Researcher: The site on this target, an iron chaperone from Bacillota, mixes aromatic side chains with charged and polar ones across strands and loops. How does a nanobody cover the greasy parts without leaving polar groups stranded? Here are the sequences.

Target: METLEEFLVKMDNPDHRSRTREVLEWTEAAFPELEARIAWNQPVFTHHGTFIIGFSTSKKHLAAAPEPAGIDRFAGEITEAGYDYTKQLIRIPWGTPVDFSLLKKIIQFNIEDKADCETFWRK

Starting nanobody: QVQLQESGGGLVQPGGSLRLSCAASGLRVSYVDVSWYRQAPGKERELVATTEYFTGKIQYADSVKGRFTISRDNAKNTVSLQMNSLKPEDTAVYYCNLLYRNLFVELDYWGQGTQVTVSS

Predicted complex (target, then binder):
């Protein structure tokens, strides 16, 4: 699996696929400076070689993975959007609207906080 | 159960060389980020060298560039730090660190450390 389109076409549920496509295309449009790629068979966005955000899917949700720092910084807003989270993942149920304003804040925070980051992951 | 065993430390004169080794069991070194850290008495632990699994990127602290080389041997399941042109300032306990990380998990493993002493 080499591309975002290859990831999307392998999704069996067409409503989940459409939601996921919307989020991935929004990410590319809102943050054209990010480089999209596939890692661990999942969509991942990097900036100058450092990880910014990744996405995964399950039967119950679309998940966003912004590193623990990105979750900790916005934990209150994640809860207010109707999402739960783990240390690694924000879980956006398929039946709940995507809060793009929140996603924008999380991605912008990671770009800025990692501006001098020389490693793929935060240390 | 993952276990790391460092070896290769010891006492050496300035300008000498040592090769540190970190043998892993319960984990394949080919799937992890490898780092060497050091800590001198009374100082904070500092990153010395790292090689990233996913990107292949290798980085060294400025203080060791050109003198130290990090490597891994997938067949022996070991990682190494070749240290040349050693200086008294390199005196520290050296730790290997293996990090397995993806979108879902972060598993961080540390050795017990090996002492390097560069006498002056």
């Amino acid at each position: 699996m080499e591309t975002l389109e290859e990831f999307l076409v392998k999704m069996d549920n067409p409503d989940h696929r459409s939601r996921t496509r919307e989020v991935l295309e929004w990410t590319e449009a809102a943050f054209p400076e990010l480089e999209a790629r596939i890692a661990w068979n999942q969509p991942v966005f990097t900036h100058h070689g450092t990880f910014i955000i990744g996405f995964s899917t399950s039967k119950k949700h679309l998940a966003a993975a912004p590193e623990p720092a990105g979750i900790d910084r916005f934990a209150g807003e994640i809860t207010e959007a109707g999402y739960d989270y783990t240390k690694q993942l924000i879980r956006i149920p398929w039946g709940t609207p995507v809060d793009f304003s929140l996603l924008k804040k999380i991605i912008q925070f990671n770009i800025e906080d990692k501006a001098d980051c020389e490693t793929f992951w935060r240390k | 159960q993952v276990q790391l065993q460092e070896s290769g430390g010891g006492l050496v004169q300035p300008g000498g060389s040592l090769r540190l080794s970190c043998a892993a069991s319960g984990l394949r070194v080919s799937y992890v980020d490898v780092s060497w850290y050091r800590q001198a008495p009374g100082k904070e632990r500092e990153l010395v060298a790292t090689t990233e699994y996913f990107t292949g990127k290798i980085q060294y602290a400025d203080s060791v560039k050109g003198r130290f080389t990090i490597s891994r041997d997938n067949a022996k399941n070991t990682v190494s730090l070749q240290m040349n042109s050693l200086k008294p300032e390199d005196t520290a306990v050296y730790y290997c660190n293996l990090l397995y990380r993806n979108l879902f998990v972060e598993l961080d493993y540390w050795g017990q450390g090996t002492q390097v002493t560069v006498s002056s």

Modeller: Every structure and outcome here comes from prediction, and no affinity is measured. Numbering runs sequentially along each chain, without an antibody scheme. Initially, the binder's CDR2 lies against target Arg37, Ala39, Trp40, Glu118 and Phe120, while CDR3 reaches Trp40, Trp121 and a patch around Phe51. Each candidate is built on the running best and compared with it.

Researcher: What does Arg101Tyr do in the binder's CDR3?

Modeller: Predicted binding is sharply reduced. Arg101 forms a salt bridge with target Glu67 and rests against Trp121, whereas the tyrosine version has no reliable placement. Tyrosine could cover an aromatic neighbour, but it probably cannot replace arginine's charge and flexible reach.

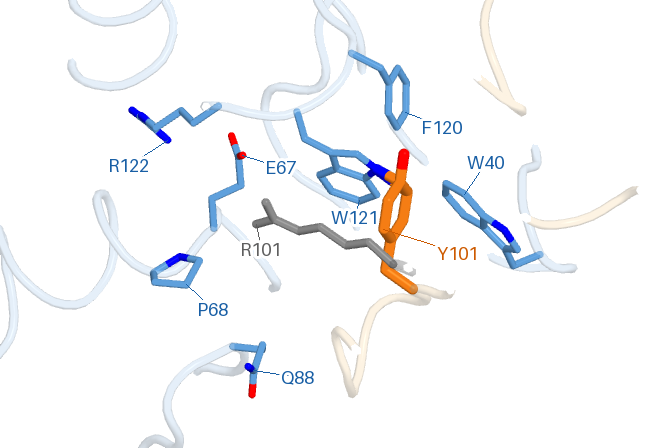
Arg101Tyr near target Glu67 and Trp121, with the old side chain gray, the new one orange and target residues blue. Only one of the repeated predictions is pictured each time, with dashes for its possible hydrogen bonds; some don't hold up in repeat predictions, and the text doesn't count them.

Researcher: And Leu103Val, in the same loop?

Modeller: It scores far below the start. Leu103 nestles among target Trp40, Gln42, Phe51, Gly54 and Ala65. With valine, no convincing complex emerges. I infer that the shorter side chain cannot reach into this largely nonpolar patch.

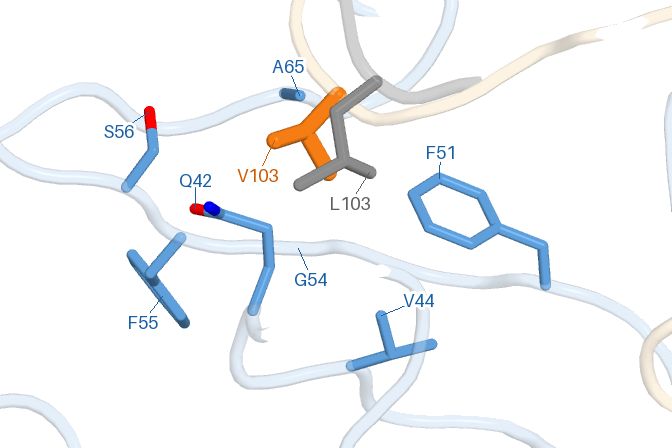
Leu103Val beside target Gln42, Phe51, Gly54 and Ala65.

Researcher: What about Arg28Ser + Arg101Ala + Phe104Ala?

Modeller: Predicted binding is greatly reduced, and the binder's position becomes uncertain. Arg28, in CDR1, has no consistent target contact to lose. The other substitutions remove Arg101's salt bridge and the Phe104 ring that lies on target Ser56 and Leu89. This candidate cannot apportion the blame.

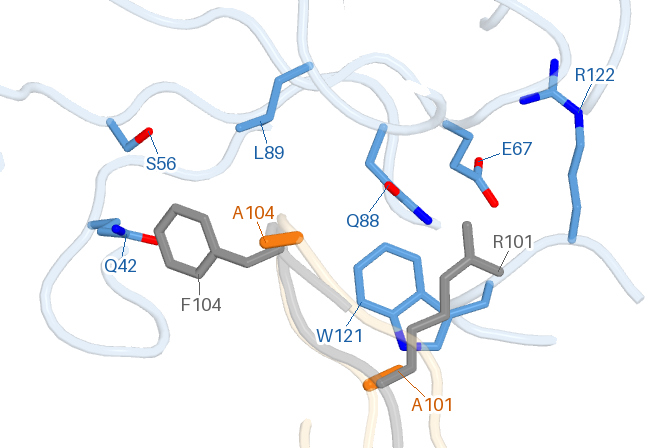
Arg101Ala + Phe104Ala near target Ser56, Glu67, Leu89 and Trp121.

Researcher: How does Lys57Arg + Arg101Ser + Asn102Leu fare?

Modeller: Far below the start, with no trustworthy pose. Originally, CDR2's Lys57 hydrogen-bonds to the backbone of target Glu118, and Asn102 sits against Trp40. Losing Arg101 is a common thread with earlier candidates, though either accompanying substitution could also hurt.

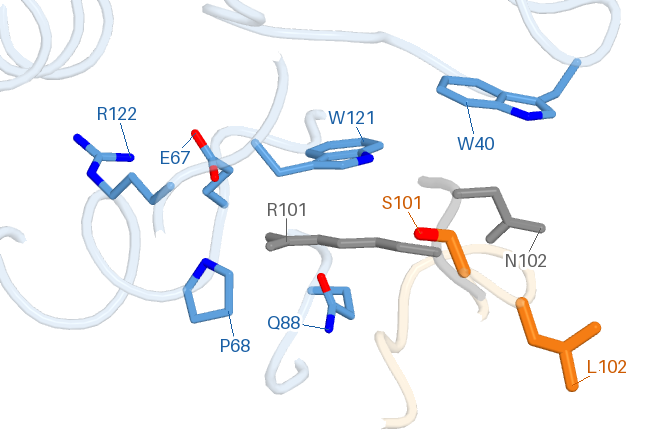
Arg101Ser + Asn102Leu laid onto the earlier design's pose, near target Trp40, Glu67 and Trp121.

Researcher: What happens with Phe54Val in CDR2?

Modeller: Predicted binding is improved, so this becomes the running best. The phenylalanine lies across target Arg37, Ala39, Trp40 and Phe120. Valine keeps the aromatic partners and adds a backbone hydrogen bond to Arg37, while binder Tyr53 comes against Trp40. The smaller side chain may let the loop settle closer to the target strand.

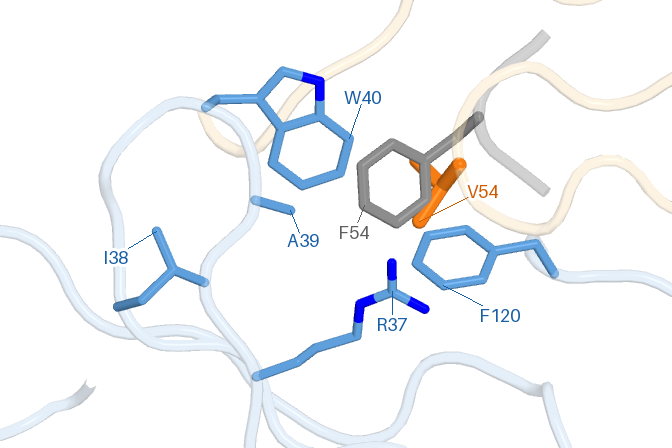
Phe54Val among target Arg37, Ala39, Trp40 and Phe120.

Researcher: With Val54 carried forward, what does Leu103Met do?

Modeller: It scores far below the running best. Methionine stays in the patch, adding target Phe55 and Ser56 but leaving Trp40, and binder Phe104 gains Gln42. A flexible, unbranched chain may fill this space less snugly than leucine, despite the new contacts.

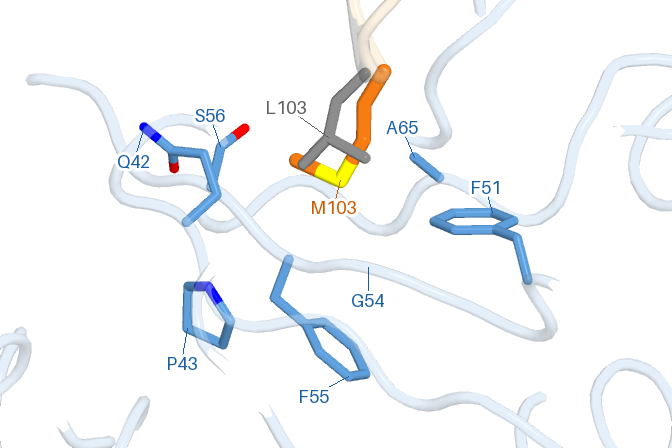
Leu103Met beside target Gln42, Phe51, Phe55 and Ser56.

Researcher: And Phe104Ala by itself?

Modeller: Predicted binding is essentially unchanged, so Phe104 stays. Where the ring lies on target Ser56 and Leu89, alanine only grazes Gln88 and Leu89, and binder Leu103 picks up Phe55. The ring seems dispensable here, which points toward Arg101Ala as the likelier trouble in the earlier combination.

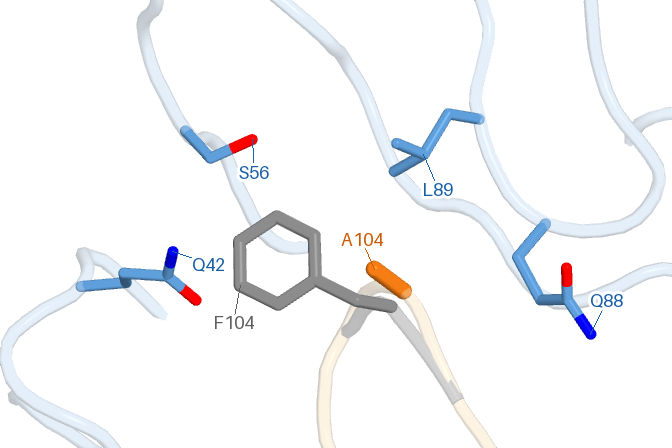
Phe104Ala near target Ser56, Gln88 and Leu89.

Researcher: What about Arg101Phe?

Modeller: Predicted binding is heavily reduced, and no dependable pose remains. Phenylalanine might suit target Trp121, but offers nothing to Glu67. Together with tyrosine, this suggests that a ring cannot stand in for arginine's long, charged, hydrogen-bonding side chain.

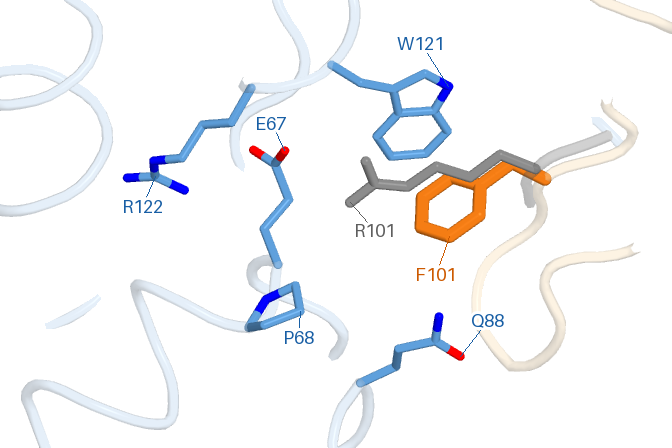
Arg101Phe near target Glu67, Gln88 and Trp121.

Researcher: How does Leu103Ala compare?

Modeller: It scores far below the running best, without a credible docked arrangement. A methyl group presumably leaves the space between target Trp40, Phe51 and Ala65 unfilled, consistent with the valine result.

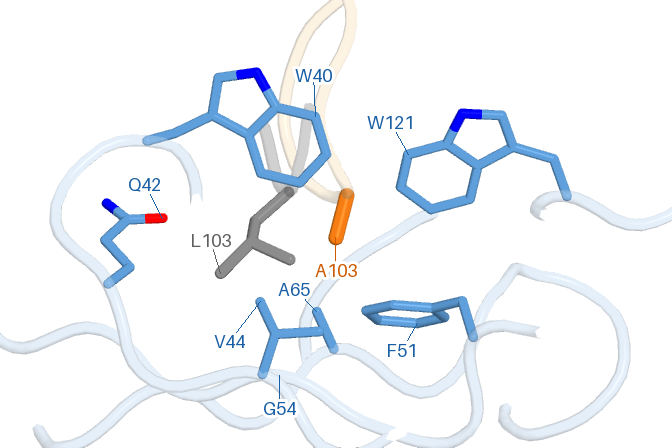
Leu103Ala among target Trp40, Gln42, Phe51 and Ala65.

Researcher: And Leu103Trp?

Modeller: Predicted binding is about unchanged, and leucine stays. Tryptophan keeps leucine's partners and extends to target Val44 and Leu89. Binder Tyr53 and Val54 gain Ala39, and Tyr53 hydrogen-bonds to the Trp40 backbone. However, binder Glu52 loses its packing and backbone hydrogen bond with target Phe120, and Arg101 loses its salt bridge. The patch accepts bulk, but the gains and losses appear to cancel.

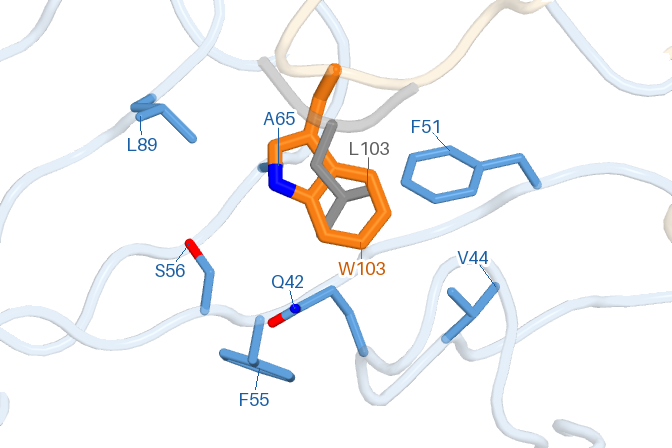
Leu103Trp beside target Gln42, Val44, Phe51 and Leu89.

Researcher: What comes of Tyr53Leu + Gln59Trp + Glu106Arg?

Modeller: This candidate scores above the running best and replaces it. In CDR2, Gln59 by now only brushes target Glu118 and Thr119, whereas tryptophan lies against both and hydrogen-bonds to Glu118. Leu53 gives up tyrosine's contact with Trp40, and binder Lys57 loses its bond to the Glu118 backbone. CDR3's position 106 stays peripheral, skimming target Gln88 and now Arg122. Tryptophan's broad surface and hydrogen-bond donor offer a plausible explanation, but no substitution is isolated.

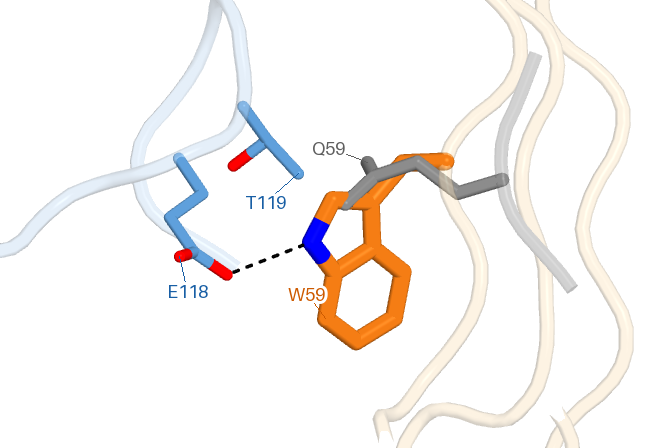
Gln59Trp beside target Glu118 and Thr119.

Researcher: Keeping those three, what does Asn102Leu do alone?

Modeller: Predicted binding is severely reduced. Asn102 rests on target Trp40, and leucine leaves the complex poorly defined. A greasy side chain beside tryptophan sounds reasonable, so the contacts don't explain this. Asparagine may help shape the loop between Arg101 and Leu103.

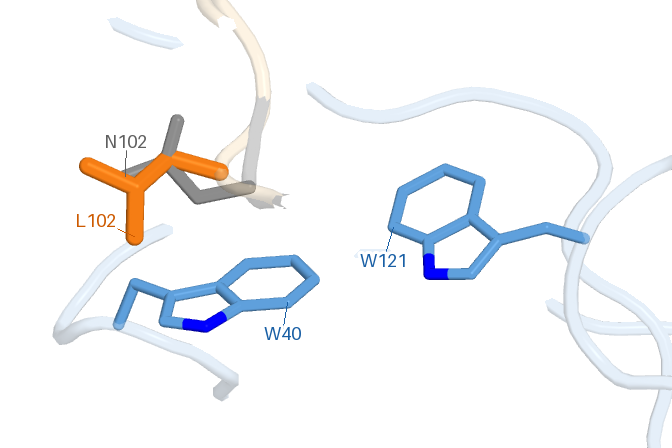
Asn102Leu near target Trp40 and Trp121.

Researcher: What about Asp33Asn in CDR1?

Modeller: It scores below the running best. Either side chain makes only glancing contact with target Trp121. Elsewhere, binder Val54 gains packing on Arg37, but Glu52 loses Thr119 and its hydrogen bond to the Phe120 backbone. Removing the charge may therefore act indirectly, by shifting CDR2.

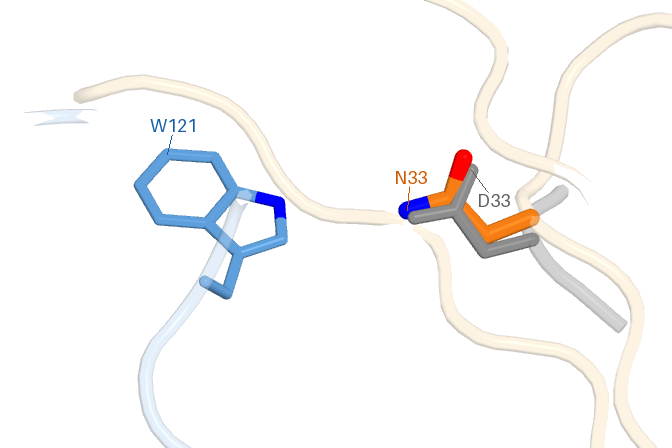
Asp33Asn near target Trp121.

Researcher: And Glu52Val in CDR2?

Modeller: Predicted binding is greatly reduced. Glutamate lies along target Thr119 and Phe120 and hydrogen-bonds to the latter's backbone; valine keeps only the Phe120 packing. Binder Trp59 also loses Thr119. New contacts, Val54 with target Arg37 and Arg106 with the Arg122 backbone, do not compensate. This position seems to need reach and a polar tip.

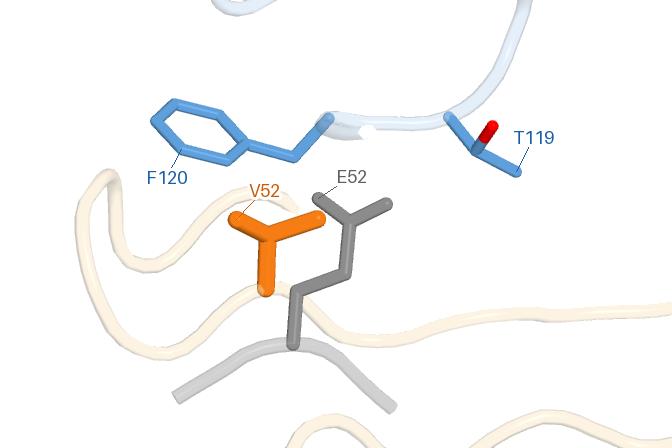
Glu52Val beside target Thr119 and Phe120.

Researcher: How does Thr55Ser + Leu103Phe + Phe104Tyr fare?

Modeller: It scores far below the running best. In CDR2, Ser55 keeps threonine's contact with target Phe120. Phe103 adds Val44, Phe55 and Ser56 to leucine's partners, while Tyr104 keeps Leu89 and hydrogen-bonds to Ser56. Those contacts don't account for the drop. Adjacent rings might crowd each other, but the substitutions cannot be judged separately.

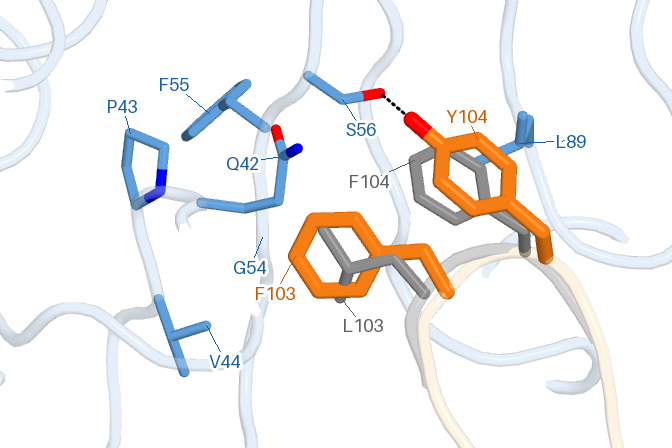
Leu103Phe + Phe104Tyr near target Val44, Phe55, Ser56 and Leu89.

Researcher: What does Phe104Ala do on this background?

Modeller: Predicted binding is improved, making it the running best. Alanine gives up target Ser56 but now sits against Leu89, which it previously only grazed. Perhaps the intervening substitutions let CDR3 seat better without the ring. A substitution that is neutral on one background can help on another.

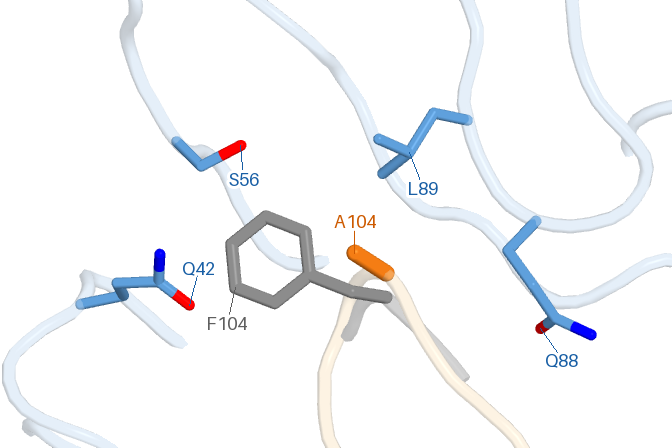
Phe104Ala beside target Ser56, Gln88 and Leu89.

Researcher: And Leu103Met with Ala104 next door?

Modeller: Predicted binding is reduced, though less than before. Methionine touches the same target residues as leucine, including Trp40 and Phe55, while binder Ala104 loses Leu89. Losing Trp40 therefore cannot explain both methionine results; a poorer fit of shape could.

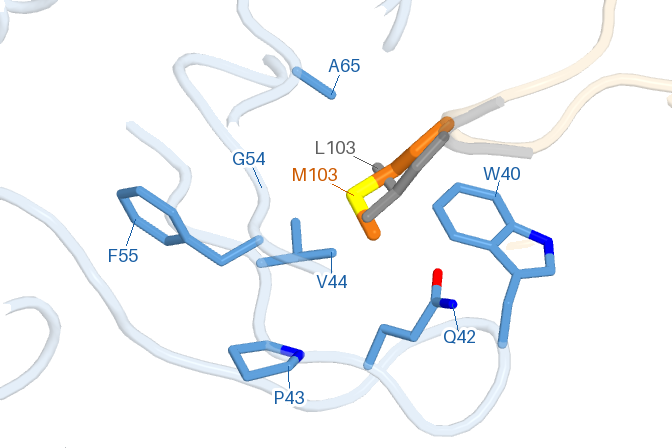
Leu103Met among target Trp40, Gln42, Phe55 and Ala65.

Researcher: Which design comes out best overall?

Modeller: The one carrying Tyr53Leu + Phe54Val + Gln59Trp + Phe104Ala + Glu106Arg. It scores far above the start, with a confidently predicted interface.

Its sequence: QVQLQESGGGLVQPGGSLRLSCAASGLRVSYVDVSWYRQAPGKERELVATTELVTGKIWYADSVKGRFTISRDNAKNTVSLQMNSLKPEDTAVYYCNLLYRNLAVRLDYWGQGTQVTVSS

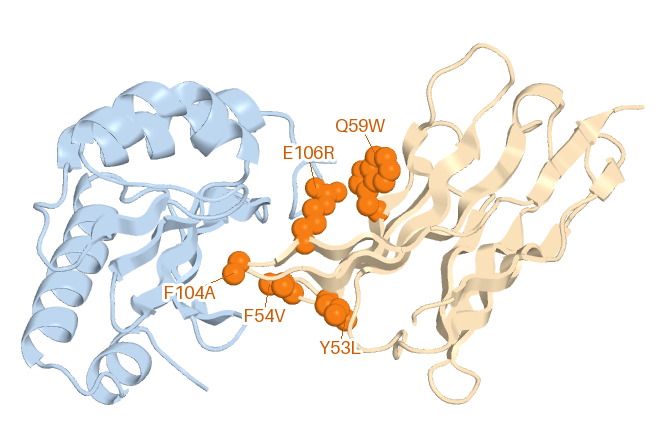
The whole final complex, with the target pale blue, the binder pale orange and side chains that differ from the start as orange spheres.

Researcher: So what does this target want from a binder?

Modeller: In CDR3, the predictions favor leucine at 103, filling the patch around target Trp40, Phe51 and Ala65. Tryptophan is tolerated there, but shorter side chains and methionine fare worse. They favor keeping Asn102 against Trp40 and Arg101 against Trp121. In the best design, Arg101 hydrogen-bonds to target Gln88 instead of pairing with Glu67, so its value probably extends beyond that salt bridge. Position 104 needs only alanine to meet Leu89.

In CDR2, they favor Glu52 bonding to the target's Phe120 backbone, Thr55 resting on Phe120, and a compact valine at 54 with its backbone bond to Arg37. Trp59 covers target Glu118 and Thr119, although its benefit is seen only in combination. Framework Leu47 adds contact with target Lys123.

The predictions argue against aromatic replacements for Arg101, leucine at 102, valine at 52 and asparagine in place of Asp33. They favor a close fit with polar partners preserved, since extra bulk and extra contacts do not reliably improve predicted binding.